# Side-chain swaps in a nanobody against dihydroneopterin aldolase

The target, an archaeal dihydroneopterin aldolase: MDKIILQECSFQAHIGVSDDERNTKQEILIDIELHTDITKAAESDNIDDTINYSAVHSLIKEKIDEKPYKLLETLAEELVTTLFTQFSVEKVTIRVMKSLPKKNIKYAAVEIERAK

The starting nanobody, numbered sequentially like the target: QVQLVESGGGSVQAGGSLRLSCAASGNTVSNYNIGWFRQAPGKEREGVAALLTGAGTTYYADSVKGRFTVSLDNAKNTVYLQMNSLKPEDTALYYCAAVDLGKLRNPLGEKSYDYWGQGTQVTVSA

The predicted pose of the binder on its target:
Amino acid sequence: MDKIILQECSFQAHIGVSDDERNTKQEILIDIELHTDITKAAESDNIDDTINYSAVHSLIKEKIDEKPYKLLETLAEELVTTLFTQFSVEKVTIRVMKSLPKKNIKYAAVEIERAK
Amino acid sequence: QVQLVESGGGSVQAGGSLRLSCAASGNTVSNYNIGWFRQAPGKEREGVAALLTGAGTTYYADSVKGRFTVSLDNAKNTVYLQMNSLKPEDTALYYCAAVDLGKLRNPLGEKSYDYWGQGTQVTVSA
């Protein structure tokens, strides 16, 4: 199945287990794959025949800005649920990444995949 | 099936305000994503605003950002389009439209929406 990819989307988020980490915005990176048939849009050249990925990005930003999170797992699951509740997608893969330089880890990430 | 009826259209001078209503019947409006569209004489119908009722997220065409606001009143099963700082180019027949949750492709794209009202006329004079 074809897919639309939003790669390395940067957001400022209140996320972390400790209160100190969570009370300060930090950059997180999100990769999103939206699995959908792109054949009709490729023929029509009409945005209405595909999923508007700018609209998807705006929805994700709003969900991230809505509240703080402790866990990457919780954020990832809520984003996938939101995307499936709103958009006509067959399968969504989402990876949420946070930097951990003080622990010699470039990124810690959670990746989930959900299908209809 | 949901039925949509627009109201609140009329004539107003430039700089004025109007509030359009989209009353839903036959189903609860919160079971749908709602869009507002408009069609000026001789032009294609264009998306103006959308409300994703499940998420509370709103979308606006660039031409109306900062002037138009969409909102939901669950108790009245009605979605509103507040239009402020109206301009003559806002003159059009305004439609509300609905699509089931989970079927949206483009919030401002008319092809995303399955259920349509008959429209209400807005006329903005200089």

All structures and changes in binding described here came from prediction, not from measurement.

## G56->Y

Our first mutant, G56->Y in the binder's CDR2, was predicted to be harmless. The glycine had only grazed target E62, and the tyrosine found no lasting partner. Next door, binder T57 lost its hydrogen bond to E62 at no apparent cost. The starting design remained our reference, the design to beat.

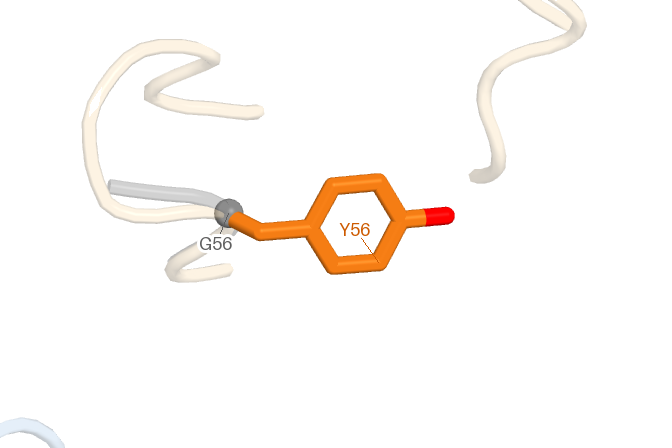
G56->Y, with no target residue near enough to draw; close-ups show old side chains in gray, new ones in orange and target residues in blue. Dashes in these pictures mark polar contacts in a single prediction; the discussion ignores those that don't recur across predictions.

## G56->S

With G56->S, predicted binding again stayed level. Serine brushed target E62 just as glycine had, so this position seemed to lie on the fringe of the interface. We kept the reference.

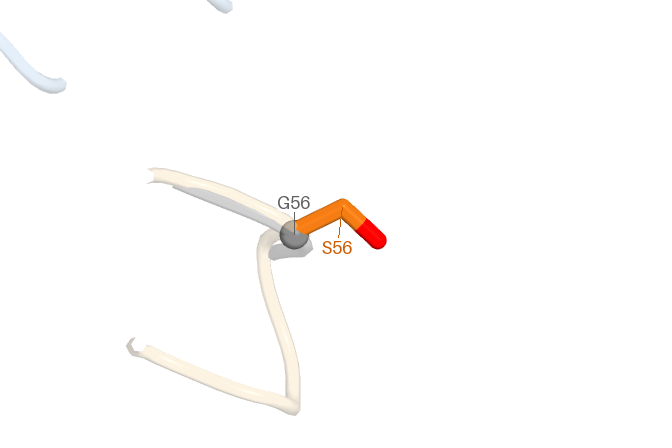
G56->S, with no target residue close enough to appear.

## L104->Y

In CDR3, L104->Y gave a far poorer predicted binder. The leucine had rested against target F87, while its backbone hydrogen-bonded to the backbones of target Q86 and S88. The mutant could not be placed reliably on the target. With the main chain pinned like that, there may have been no room for a longer, rigid side chain.

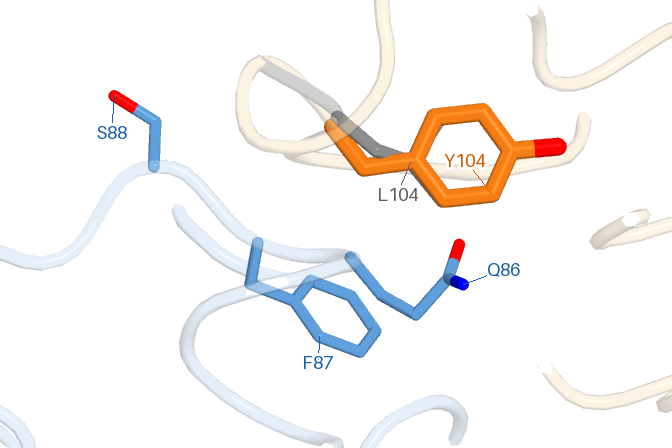
L104->Y beside target Q86, F87 and S88.

## R105->F

One residue along, R105->F was predicted to weaken binding severely. Arginine had lain against the target's loop residues T50, I51 and S88, pairing backbone to backbone with N52. With phenylalanine, no trustworthy complex emerged. A flat ring probably could not follow the path of a flexible, charged chain.

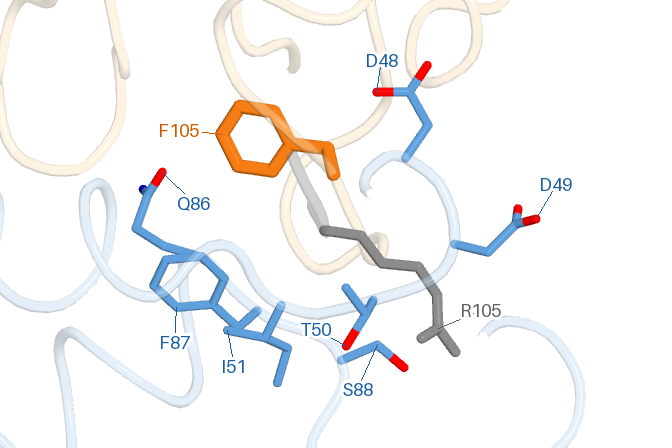
R105->F among target D48 to I51 and Q86 to S88.

## Y59->F

Back in CDR2, Y59->F left predicted binding about where it was. Binder Y59 had touched target A55 and hydrogen-bonded to its backbone. Phenylalanine, lacking the hydroxyl, gave up that bond but leaned on target A55 and S58. The hydroxyl therefore looked dispensable, though removing it earned no change of reference.

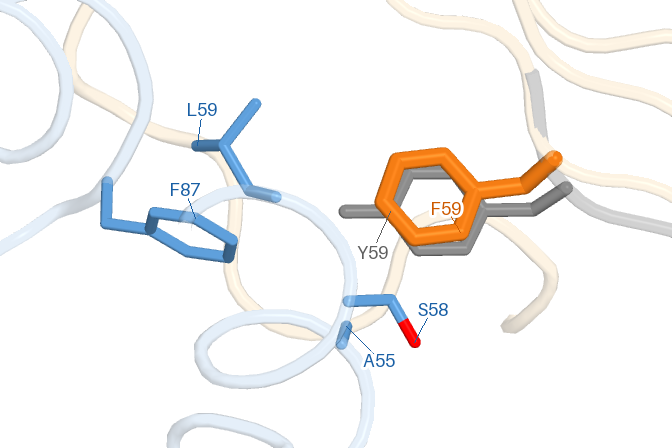
Y59->F with target A55, S58, L59 and F87.

## L52->F, G54->P and A55->L

Together, the CDR2 swaps L52->F, G54->P and A55->L were predicted to be harmless. Binder F52 extended leucine's contact with target Q86 to L59 and F87. Proline only skimmed target T85 and Q86, and position 55 traded Q86 for T82.

Meanwhile, binder T57 lost its contact with target L59 and its bond to E62, and binder Y59 lost its hydrogen bond while gaining contact with target S58. Gains and losses may have cancelled, and none of these swaps went forward.

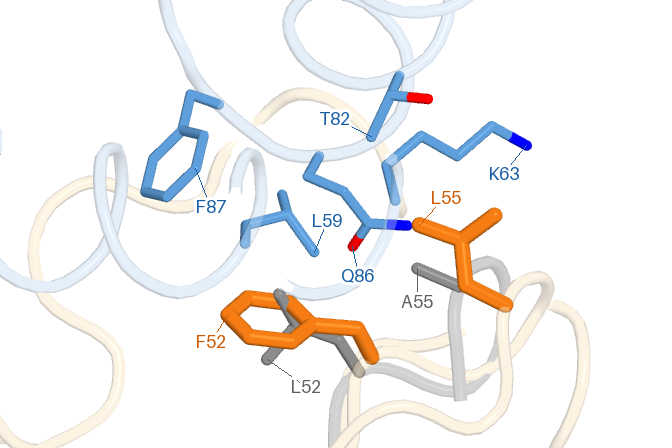
A55->L and L52->F near target L59, K63, T82, Q86 and F87.

## Y59->V

The Y59->V mutant was expected to be a weaker binder. Where tyrosine had reached target A55, valine made no sustained contact. The backbones of binder G54 and A55 gained hydrogen bonds to target Q86, while binder T57 lost its bond to E62. Since phenylalanine had been tolerated, the likely problem was valine's short reach.

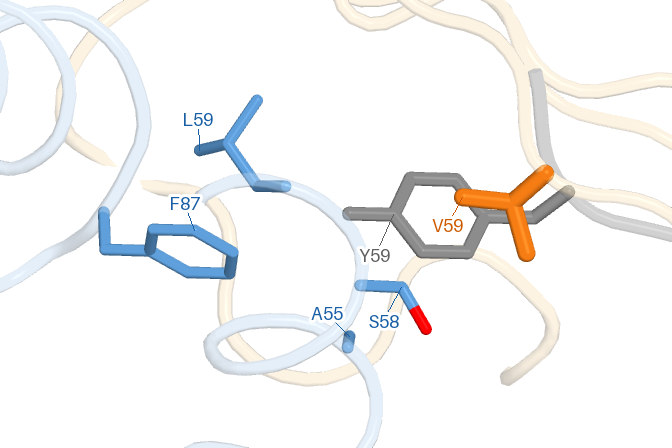
Y59->V facing target A55, S58, L59 and F87.

## R105->K

The swap R105->K was predicted to strengthen binding, and this mutant became the reference. Lysine kept arginine's contacts with target T50, I51 and S88, along with the backbone bond to N52.

The differences lay in CDR2. Binder G54 and A55 gained backbone hydrogen bonds to target Q86, binder Y59 exchanged its hydrogen bond for contact with target S54, and binder T57 let go of target L59 and its bond to E62. But the same bonds to Q86 had appeared with Y59->V, so the contacts did not really explain the gain.

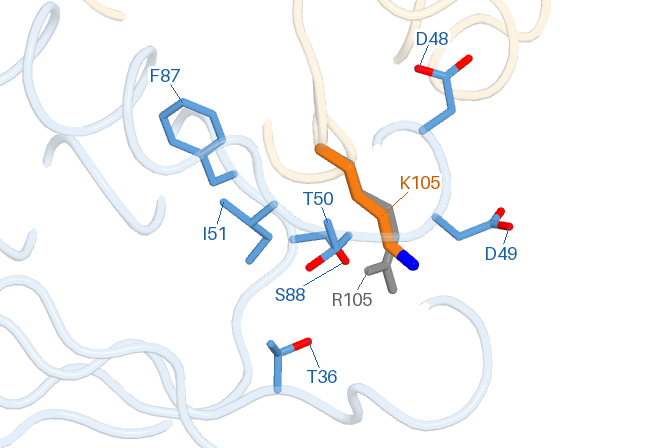
R105->K amid target T36, D48 to I51, F87 and S88.

## G54->F

On that background, G54->F gave a better predicted binder. Glycine had offered only a backbone hydrogen bond to target Q86. Phenylalanine kept it and laid its ring against the helix carrying T82, T85 and Q86, plausibly covering surface that had been left bare.

Elsewhere, binder T57 and Y59 recovered their hydrogen bonds, although Y59 left target S54 and S58, binder L104 lost its backbone bond to Q86, and binder K111 came near the like charge of target K40. The reference now carried K105 and F54.

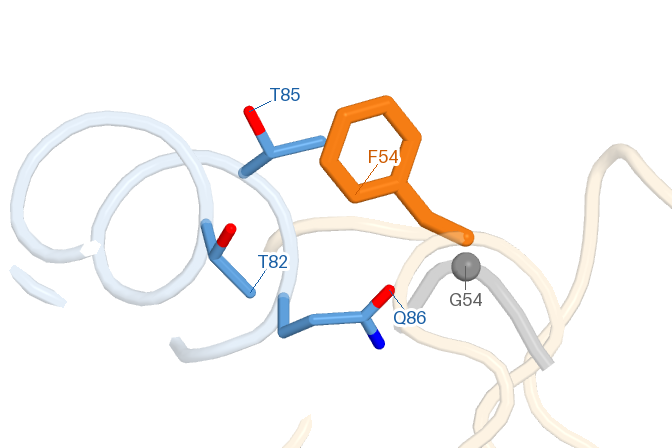
G54->F against target T82, T85 and Q86.

## K105->W

K105->W was predicted to be very harmful. Lysine had fitted alongside target T50, I51 and S88, whereas tryptophan left the nanobody without a dependable placement. Both aromatics tried here had now fared badly, suggesting that the site suited a slender, positively charged chain.

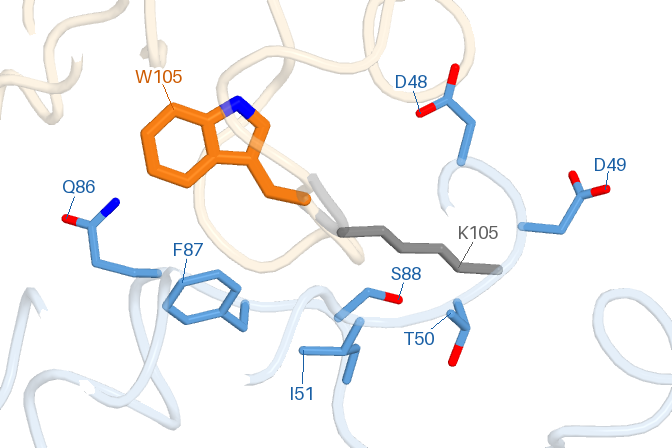
K105->W, overlaid on the earlier design's pose, with target D48 to I51 and Q86 to S88.

## N33->A

In CDR1, N33->A was expected to make a much weaker binder. The asparagine had hydrogen-bonded to target Q86, which alanine's methyl group cannot do, and the mutant's binding mode was uncertain. Unlike the bonds from binder T57 and Y59, this one appeared to be an anchor.

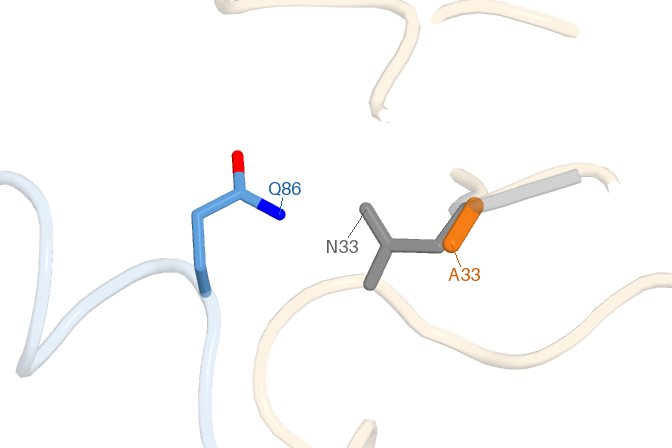
N33->A, overlaid on the earlier design's pose, next to target Q86.

## Y59->M

Y59->M made no real difference to predicted binding, and the reference stood. Methionine lost tyrosine's hydrogen bond but touched target A55 and L59. Taken with phenylalanine and valine, this suggested that the position needed nonpolar reach, with or without a ring.

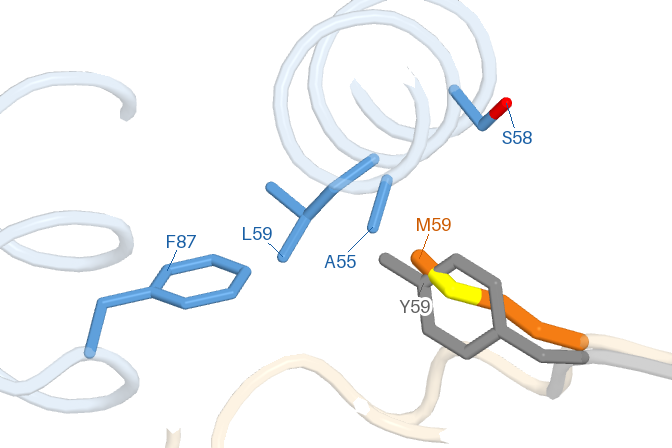
Y59->M near target A55, S58, L59 and F87.

## G56->A, L101->K and L104->A

Combining G56->A, L101->K and L104->A produced a far poorer predicted binder, with no credible docked arrangement. Binder G56 had made only glancing contact with target E62, as had binder L101 with T85 and Q86. L104, however, had sat against target F87. Trimming it to alanine was a natural suspect, but the new charge at 101 could also have mattered, and the swaps were not tested separately.

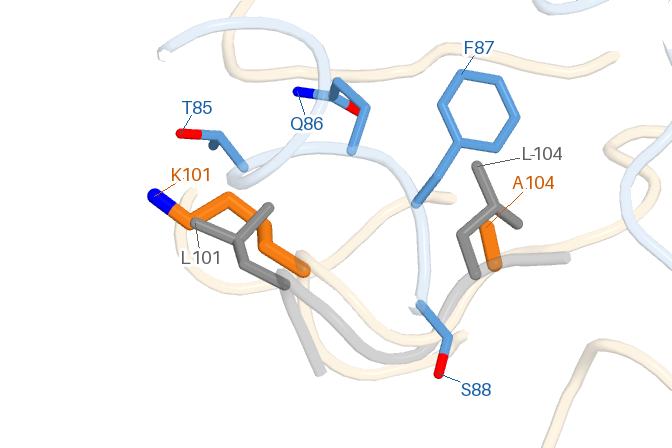
L104->A and L101->K beside target T85 to S88.

## I34->V, T57->V and K111->R

The mutant with I34->V, T57->V and K111->R was expected to be a stronger binder, and it took over as the reference. Position 34, in CDR1, had no persistent target contact before or after. At 57, valine replaced a hydroxyl with a methyl, giving up the hydrogen bond to target E62 while touching both E62 and L59.

In CDR3, arginine preserved lysine's salt bridge to target D49, its contact with D48 and its closeness to the positive K40. Better nonpolar packing at 57 may have helped, but no single swap could be credited.

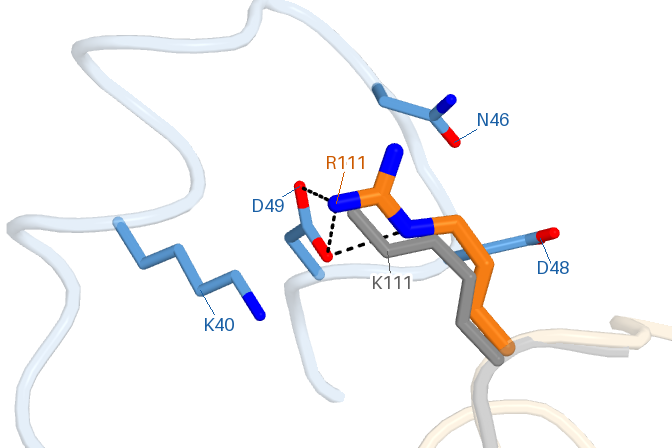
K111->R with target K40, N46, D48 and D49.

## T53->S, N106->Y and G109->R

T53->S, N106->Y and G109->R together were predicted to weaken binding sharply, and the complex could not be modelled with confidence. Binder T53 and G109 had been marginal neighbours of target Q86 and D48, respectively. Binder N106 had hydrogen-bonded to both D48 and N52. Replacing that compact amide with a large ring could have broken the network, though crowding by R109 was also possible.

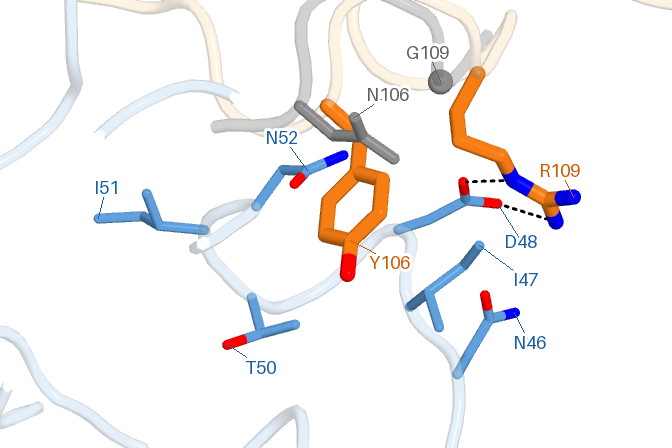
N106->Y and G109->R near target N46 to D48 and T50 to N52.

## F54->G, K105->L and R111->K

The combination of F54->G, K105->L and R111->K was predicted to be strongly harmful. Glycine kept the backbone bond to target Q86 but surrendered the ring's packing along T81, T82, T85 and Q86. Leucine touched target D49, T50 and I51 and still paired with N52, but lost lysine's contact with S88 and its hydrogen bond to the D49 backbone. At 111, the contacts were unchanged.

Removing F54 undid an earlier predicted gain and probably contributed, but its share of the loss could not be separated from the others.

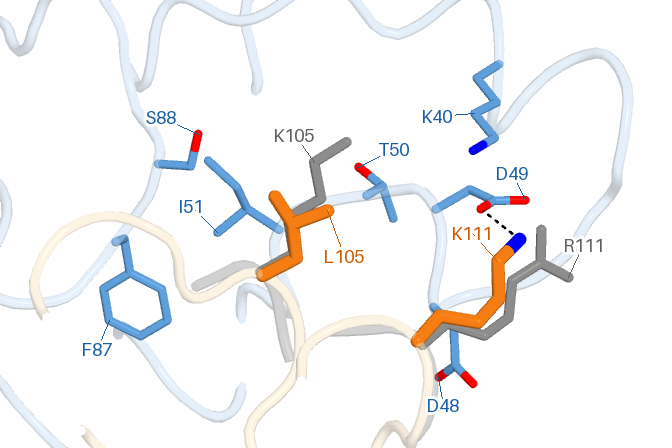
K105->L and R111->K among target K40, D48 to I51, F87 and S88.

## What this target asked of a binder

The best design carried I34->V, G54->F, T57->V, R105->K and K111->R. It was a far better predicted binder than the start, with a confidently modelled interface.

Its sequence: QVQLVESGGGSVQAGGSLRLSCAASGNTVSNYNVGWFRQAPGKEREGVAALLTFAGVTYYADSVKGRFTVSLDNAKNTVYLQMNSLKPEDTALYYCAAVDLGKLKNPLGERSYDYWGQGTQVTVSA

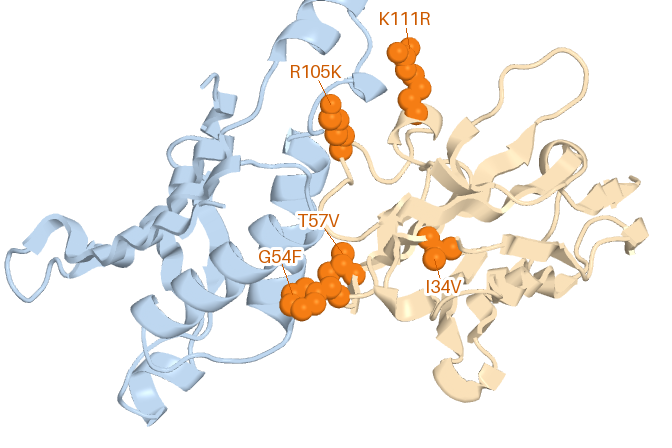
The whole final complex, with the target in pale blue, the binder in pale orange and side chains that differ from the start as orange spheres.

The predictions favored a binder that surrounded target Q86. Binder N33 supplied a side-chain hydrogen bond, L52 supplied packing, the backbones of F54, A55 and G102 added further bonds, and the F54 ring covered the adjoining helix. Across target A55, L59 and E62, they favored a long or aromatic side chain at binder position 59 and accepted valine at 57, with neither hydroxyl required.

In CDR3, they favored leucine at 104 against target F87, and lysine over arginine at 105 beside T50, I51 and S88. The best design also kept N106 bonded to target D48 and N52, P107 against target A55, and a positive charge at 111 paired with D49.

The swaps to avoid, by these predictions, were tyrosine at 104, aromatics at 105, alanine at 33 and valine at 59. Alanine at 104, leucine at 105 and tyrosine at 106 were suspect too, though they had been tried only alongside other swaps.